# Reading an antibody interface with biotin carboxyl carrier protein

The target, biotin carboxyl carrier protein of acetyl-CoA carboxylase from Lactobacillaceae: MNLDEIKAVMALMKQNDVTEFEYENDEQRYKLKRGSTQGVPTTQPVAPVEEAVAPVADEPTTINATMVGIFYEAPSPDEKAFVKVGDQVEKGQTIGVIEAMKMMHDVVADHAGKITKVLVANEENVEFDQPLFEIEID

The starting antibody Fv: VH: QVQLVQSGAEVKKPGASVKVSCKASGYTFTDYDMNWVRQAPGQGLEWMGEIRPYNGNTYYDEKFQGRVTMTRDTSISTAYMELSRLRSDDTAVYYCARPDEESLTSLLYWGQGTTVTVSS VL: DIQMTQSPSFLSASVGDRVTITCRASQSKYTTIAWYQQKPEKAPKRLIYKASNLASGVPSRFSGSGSGTEFTLTISSLQPEDFATYYCQQSGWTFSTFGQGTKLEIK

Folding the sequences together gives this model.
């Protein structure tokens, strides 16, 4: 693929809000990205990178929705949230509620640990297996 | 001064629909849910449902699901409750009510009530 | 379905008496309790919210207590203006239900 073809693909990606394009045939493979990660689409073989701190590869442990429904952060509108960032939780501790089909279902911590991030908003519709919290396990 | 002013009394025949309005003043209409509660003659209070004026989301008691529709018009700070397929046992006073900042689940301000009579 | 059972359905008492009205919820989780007074041909008046908080402008002879599935409204010394019907209300995120009411009558 020559430079003119690359420019045409990048223009189409921009025009259609496409952030990643990948093409492969028996002879060639192309991967084009727009955004903050790999920077420029005119990548040549990079001379030895003097130093770049790679992102830490650890996957965060999350507590995910067990069903489709509406998430609530508190027992009722008049009460404080079950947890907030920084709270220590125990295994089996209620940390949220999902309403599904007019029934309330506890969201529980499956491990003891510290809540490091809340990924869901109060009253947000959630899907099965959607991450709700990040937890640092003890 | 918070006020909730409801539309006037209605007389309906079985099978008809009624739409009661509740005009709010003295506060930001979208800050509080509007609740609808009815009371048949000589009977207790019965929660029908609520509407969140911010986004129009509604929650209905199971008894009224499929017959009640709650709406609002934020441009005129007015909530509406429509009850369809009326029966004689729908004869009641219908109230709109809202909570306050101290409790979002209890009802401080009430409209004057709208009498709906369903008779053949 | 969530139900509120209010007792007694009616109560006869004299001025100066202490009375207690009880509500039992079929469910204890994810709810809160309020109490209302209603006089004939008038809208209800909120007395208590969040089980035990006295609403503004309500006399201190009214109090609420309870937790879990059982809640009470107490009037420590009845006044003539307290003869009315009283309702409890259980509310959650998407629902509310009232008890059937307690009519408080003069003896």
């Amino acid at each position: 693929m020559n430079l003119d073809e690359i420019k045409a693909v990048m223009a189409l990606m921009k025009q259609n809000d496409v952030t990643e394009f990948e093409y492969e045939n028996d002879e060639q493979r192309y991967k084009l990205k727009r955004g903050s990660t790999q920077g420029v689409p005119t990548t040549q073989p990079v001379a030895p990178v003097e130093e770049a701190v790679a992102p830490v590869a650890d996957e965060p442990t999350t507590i995910n929705a067990t069903m489709v429904g509406i998430f609530y952060e508190a027992p009722s509108p008049d009460e404080k949230a079950f947890v907030k960032v920084g709270d220590q939780v125990e295994k089996g501790q209620t940390i949220g509620v999902i309403e599904a089909m007019k029934m309330m279902h506890d969201v529980v911590a499956d491990h003891a640990g510290k809540i490091t991030k809340v990924l869901v908003a109060n009253e947000e519709n959630v899907e099965f297996d959607q991450p709700l919290f990040e937890i640092e396990i003890d | 001064q918070v006020q909730l002013v409801q539309s006037g009394a209605e007389v309906k025949k079985p099978g008809a629909s009624v739409k009661v309005s509740c005009k709010a003043s003295g506060y930001t209409f979208t800050d509080y849910d509007m609740n609808w509660v009815r009371q048949a003659p000589g009977q207790g209070l019965e929660w029908m449902g609520e509407i969140r004026p911010y986004n129009g989301n509604t929650y209905y008691d199971e008894k009224f699901q499929g017959r009640v529709t709650m709406t609002r018009d934020t441009s005129i700070s007015t909530a509406y409750m429509e009850l369809s397929r009326l029966r004689s046992d729908d004869t009641a006073v219908y109230y709109c009510a809202r909570p306050d900042e101290e409790s979002l689940t209890s009802l401080l301000y009430w409209g004057q009530g709208t009498t709906v009579t369903v008779s053949s | 379905d969530i139900q509120m059972t209010q007792s007694p359905s009616f109560l006869s008492a004299s001025v100066g008496d202490r009375v207690t009205i009880t509500c039992r919820a079929s469910q204890s989780k994810y709810t809160t309790i309020a109490w209302y007074q209603q006089k004939p041909e008038k809208a209800p008046k909120r007395l208590i919210y969040k089980a035990s908080n006295l609403a503004s402008g309500v006399p201190s002879r009214f109090s609420g207590s309870g937790s879990g599935t059982e809640f009470t409204l107490t009037i420590s010394s009845l006044q003539p203006e307290d003869f009315a019907t009283y309702y409890c209300q259980q509310s959650g995120w998407t629902f509310s239900t009232f008890g059937q009411g307690t009519k408080l009558e003069i003896k």

Binder residues are marked HC (heavy chain) or LC (light chain) and numbered sequentially along each chain, not by an antibody scheme. All structures here are computed, and the effect of each substitution is likewise judged from a prediction, not measured.

The site combines a target loop, A74 to D78, with nearby hydrophobic residues and the acids E99, D106 and E123. At the start, HC S103, L104 and T105 meet the loop around target P77 and D78, and LC W93 lies along it. LC Y30 rests against target P75, F82, V97 and M104. Salt bridges join HC R52 to target E123 and LC K29 to target D106.

Each variant is built on and compared with the reference, the best design so far.

## The heavy chain at target P77 and D78

Q: What happens to predicted affinity when HC D33G/T105L is introduced?

A: It rises, and this variant becomes the reference. HC L105 still lies against target P77 and D78 but lacks threonine's hydrogen bond to D78, and LC T94 loses its bond to target E99. HC position 33 makes no lasting contact either way, so the contacts do not explain the gain. Removing a negative charge near an acidic site may help.

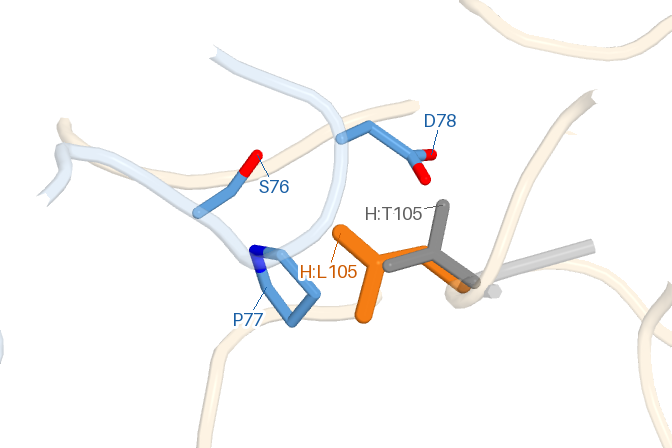
HC T105L beside target S76, P77 and D78, with the old side chain gray, the new one orange and target residues blue. Only one of the repeated predictions is pictured each time, with dashes for its possible hydrogen bonds; only those that persist from model to model count as bonds in the text.

Q: Does HC G33Y/L104P raise, lower or preserve predicted binding?

A: It lowers it. HC Y33 reaches target P77, HC P104 touches P77 and D78, and LC T94 regains its bond to target E99. However, proline has no amide hydrogen, and the backbone hydrogen bond from HC position 104 to target D78 disappears. That loss may outweigh the added contacts.

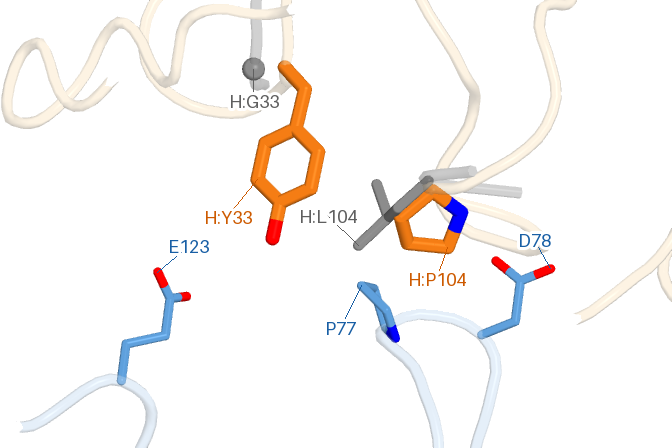
HC G33Y/L104P with target P77, D78 and E123.

## The light-chain loops and neighboring heavy-chain contacts

Q: If you try HC R52I/S103N with LC W93L, what outcome for binding do you anticipate?

A: A large predicted decline, with no reliable placement of the binder. In the reference, HC R52 pairs with target E123 and HC S103 hydrogen-bonds to target D78. LC W93 spreads over target Y72, A74, S76, P77, M104, N122 and E123 and bonds to the A74 backbone. Isoleucine cannot form the salt bridge, and leucine lacks tryptophan's breadth and ring NH, so several losses may combine.

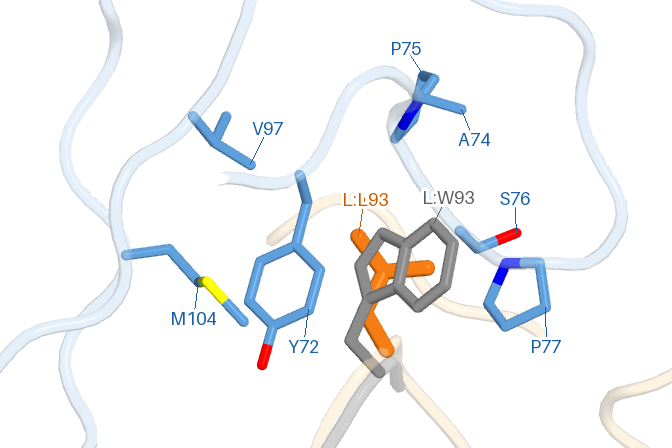
LC W93L overlaid on the reference pose, near target Y72, A74, P77 and M104.

Q: What happens to computed affinity with HC S103R and LC Y30R?

A: It falls sharply, and no dependable pose emerges. LC Y30 normally covers a hydrophobic patch while hydrogen-bonding to target D106. Arginine complements the site's charge but is probably a poor substitute for that ring. At HC position 103, it may be too bulky.

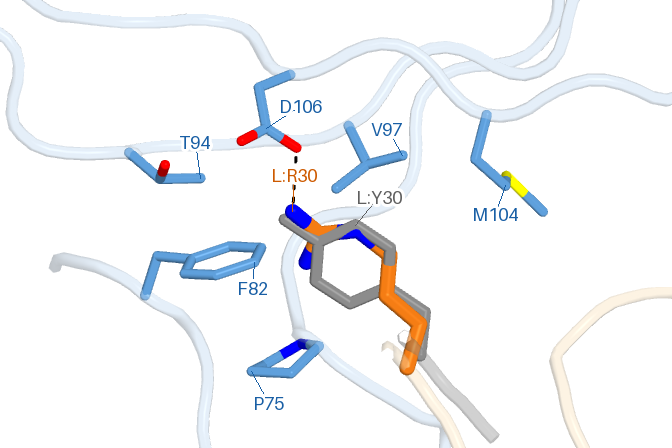
LC Y30R among target P75, F82, V97, M104 and D106.

Q: Does LC K50H/W93F raise, lower or preserve modelled binding?

A: It lowers it greatly, leaving the new contacts uncertain. Phenylalanine is aromatic but cannot donate tryptophan's hydrogen bond to target A74. Histidine also replaces a lysine lying against target D78 with a shorter, mostly neutral side chain. Either change could be responsible.

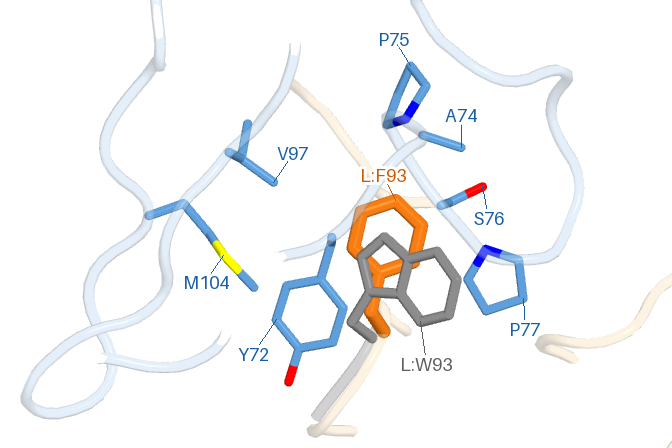
LC W93F overlaid on the reference pose, beside target Y72, A74 and P77.

Q: What would you expect for binding from HC Y59V with LC Y30F?

A: A steep predicted decline, without a trustworthy pose. In the reference, HC Y59 hydrogen-bonds to target E123 and LC Y30 to target D106. Both substitutions remove a hydroxyl, which suggests that these bonds to acids matter, though their contributions cannot be separated.

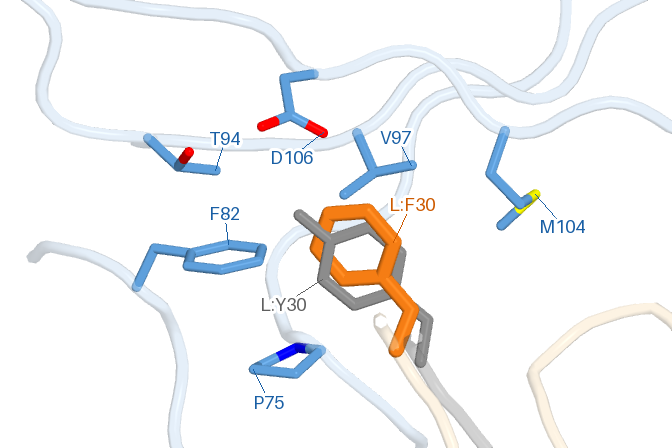
LC Y30F with target P75, F82, V97, M104 and D106.

## Around target D78 and E123

Q: What happens to predicted affinity when HC S103R and LC K50N are introduced?

A: It drops a long way, and the binder cannot be placed with confidence. Both original residues contact target D78, serine by a hydrogen bond and lysine by packing. The aromatic residues are unchanged here, so the surroundings of that acid appear sensitive in their own right.

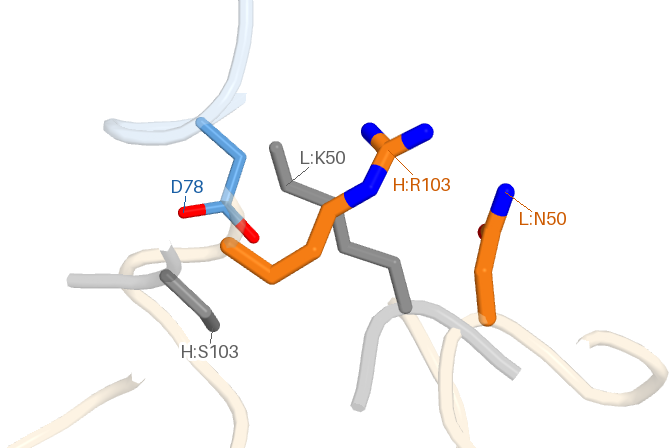
HC S103R and LC K50N beside target D78.

Q: Does HC D31S/Y32G/L104R raise, lower or preserve computed binding?

A: It roughly preserves it, and the reference stays. HC R104 keeps leucine's contact with target P77 and the backbone bond to D78, consistent with the backbone mattering more than the side chain here. HC positions 31 and 32 have no stable target contact before or after. HC Y54 gains a hydrogen bond to target E123 without evident net benefit.

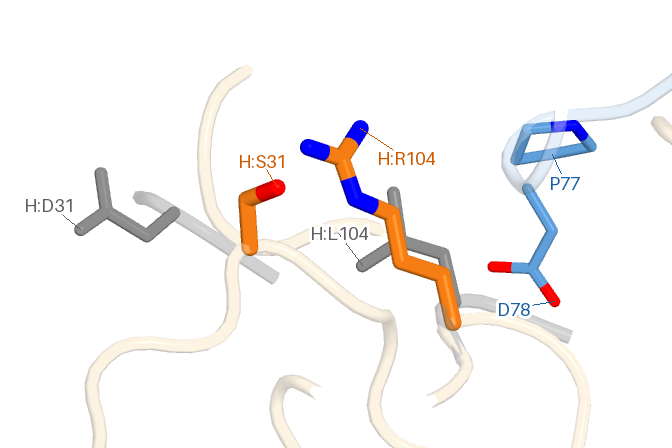
HC D31S/L104R with target P77 and D78.

Q: If you try HC R52K/L104K, what do you anticipate for binding?

A: A predicted improvement, which makes this the reference. HC K52 retains the salt bridge to target E123, and HC Y54 gains a hydrogen bond to the same acid. HC K104 stops touching target P77 but keeps the backbone bond to D78. Its positive charge may suit this surface, although the variant with arginine there shows no gain and neither lysine is tested alone.

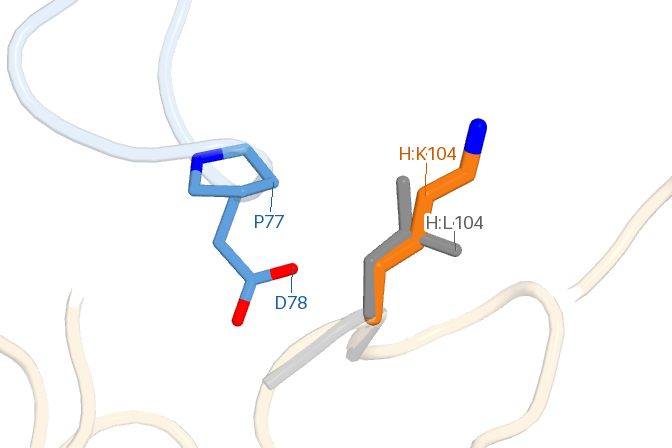
HC L104K beside target P77 and D78.

## Both chains along the target's A74–D78 loop

Q: What happens to modelled affinity with HC S103Y and LC T32R/W93L?

A: It falls steeply, and the pose is unresolved. Leucine again removes the broad ring of LC W93. Meanwhile, large side chains replace HC S103, which bonds to target D78, and LC T32, which only grazes it. Crowding there could add to the damage.

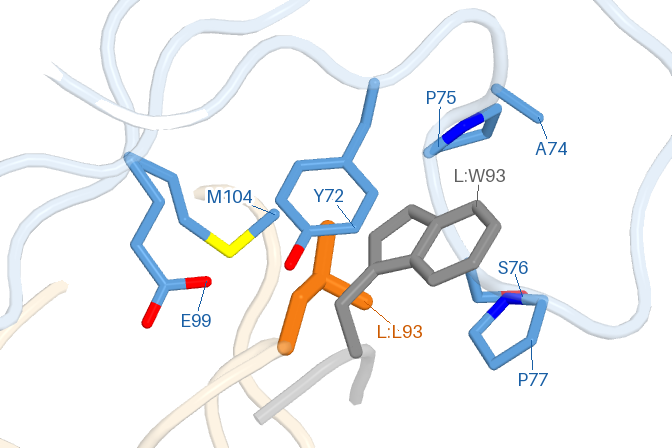
LC W93L near target Y72, A74, P77, E99 and M104.

Q: Does HC K104L/L105T raise, lower or preserve predicted binding?

A: It approximately preserves it, so the reference is kept. With these starting residues restored, HC L104 touches target P77 again and HC T105 bonds to target D78 through both side chain and backbone. LC K50 also bonds to that acid's backbone. Extra hydrogen bonds need not help, perhaps because they replace bonds to water.

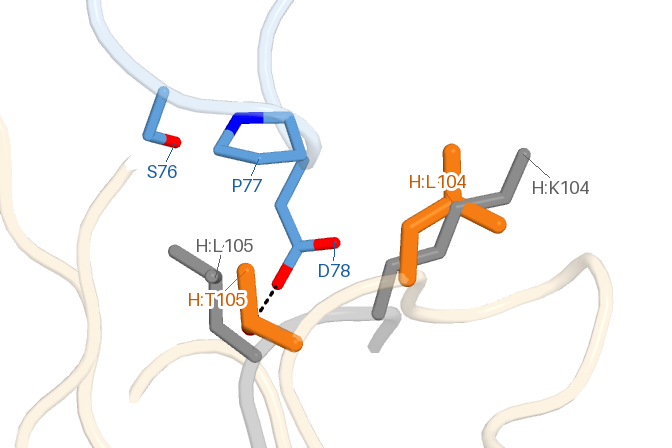
HC K104L/L105T with target S76, P77 and D78.

Q: What outcome for binding do you anticipate from HC L105K with LC Y30W?

A: A large computed decline, with a shifted pose. LC W30 still meets target P75, V97 and M104 but loses F82 and the hydrogen bond to D106. HC K105 keeps target P77 but leaves D78, and HC Y54 loses its bond to target E123. New loop contacts from HC K104 and LC T32 apparently do not compensate. The larger ring may fit tyrosine's place poorly.

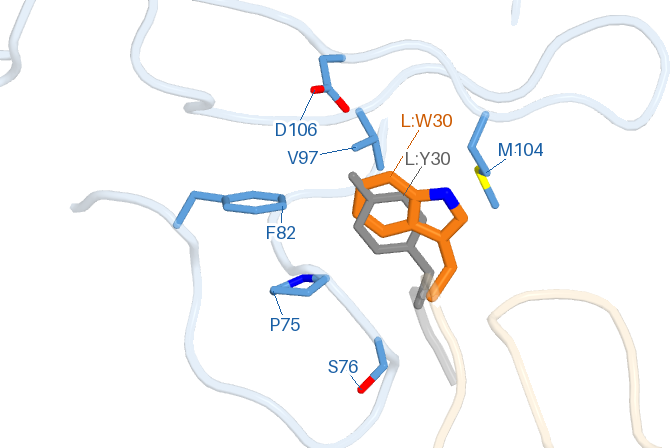
LC Y30W near target P75, F82, V97, M104 and D106, with the reference binder overlaid on the variant's pose.

## LC CDR3 and its surroundings

Q: What happens to predicted affinity when HC D31S/Y32G and LC G92A are introduced?

A: It rises, and the variant becomes the reference. LC G92 skims target P77, whereas alanine skims M104; the substituted HC positions still make no steady contact. Elsewhere, HC D61 gains a salt bridge to target K102, HC Y54 settles against target E123, and HC K104 against target P77. HC K52 loses its salt bridge, while target D78 loses its bond to HC S103 and its packing with HC L105. Since HC D31S/Y32G brings no gain alongside HC L104R, alanine is a plausible contributor, but the backgrounds differ.

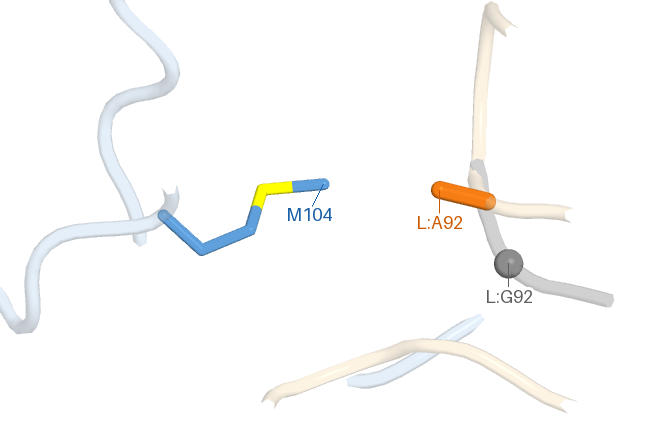
LC G92A beside target M104.

Q: Does HC E102P with LC W93Y raise, lower or preserve modelled binding?

A: It lowers it greatly, and the pose moves. LC Y93 keeps the bond to the target A74 backbone but trades N122 and E123 for P75 and M104. The links from HC Y59 to target E123 and HC D61 to target K102 vanish, while contacts around target D78 rearrange. Tyrosine may not span the surface as tryptophan does. HC position 102 only brushes the target either way, though proline could reshape its loop.

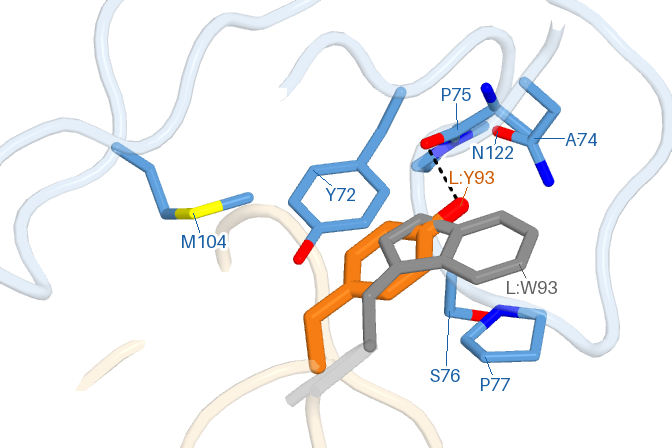
LC W93Y with target Y72, A74, P75, M104 and N122.

Q: If you try LC K50H/W93H, what do you expect for binding?

A: A severe predicted decline, with no credible pose. LC K50 now forms a salt bridge with target D78, which histidine is unlikely to maintain. At LC position 93, histidine offers a ring NH but much less surface than tryptophan.

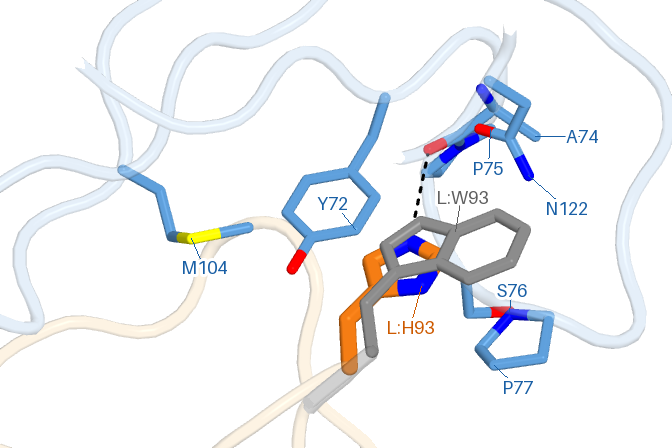
LC W93H near target Y72, A74, P77 and N122.

Q: What happens to computed affinity with HC E101Y/E102R and LC W93K?

A: It falls heavily, and the binder's position is uncertain. The HC glutamates make only glancing contact with target D78, and replacing them might ease repulsion. Any such benefit is overwhelmed, plausibly because flexible lysine cannot reproduce the flat packing of LC W93.

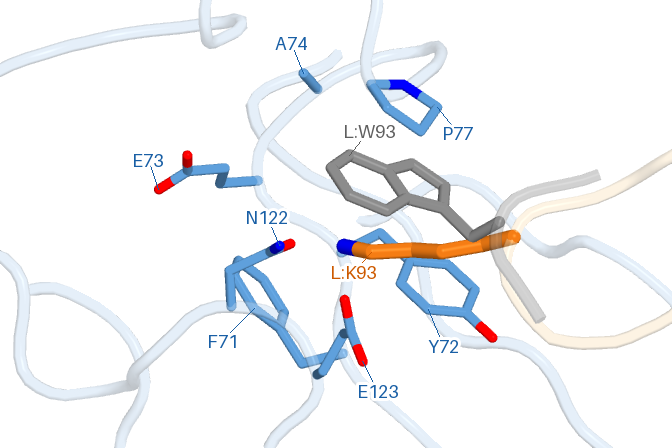
LC W93K overlaid on the reference pose, among target Y72, A74, P77, N122 and E123.

## The whole interface

The best design carries HC D31S/Y32G/D33G/R52K/L104K/T105L and LC G92A. Its interface is confidently modelled, and it is predicted to bind far better than the start.

Its sequence: VH: QVQLVQSGAEVKKPGASVKVSCKASGYTFTSGGMNWVRQAPGQGLEWMGEIKPYNGNTYYDEKFQGRVTMTRDTSISTAYMELSRLRSDDTAVYYCARPDEESKLSLLYWGQGTTVTVSS VL: DIQMTQSPSFLSASVGDRVTITCRASQSKYTTIAWYQQKPEKAPKRLIYKASNLASGVPSRFSGSGSGTEFTLTISSLQPEDFATYYCQQSAWTFSTFGQGTKLEIK

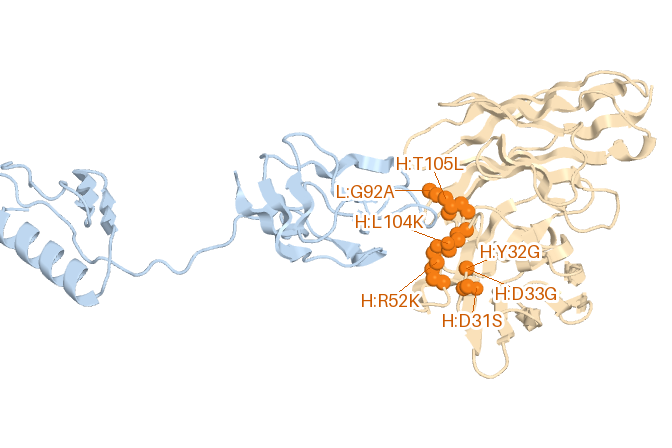
The final complex, with the target pale blue, the binder pale orange and side chains that differ from the start as orange spheres.

The predictions favor tryptophan at LC 93, spanning the target from Y72 and the loop to E123, and tyrosine at LC 30, covering the hydrophobic patch while bonding to target D106. Every variant replacing either fares far worse, though each also carries other substitutions.

Around these rings, they favor complementary polar partners: lysines at HC 104 and LC 50 for target D78, LC K29 for target D106, HC Y54 and Y59 for target E123, and HC D61 for target K102. LC T94 adds hydrogen bonds to target Y72 and E99, and LC F95 adds packing nearby. HC 104 accepts leucine, arginine or lysine, all retaining the backbone bond, while HC 105 accepts leucine or threonine. Small residues at HC 31 to 33 and alanine at LC 92 accompany the best result.

The predictions argue against proline at HC 104, larger residues at HC 103, replacing LC K50, and giving up either light-chain ring for positive charge, however acidic the site looks.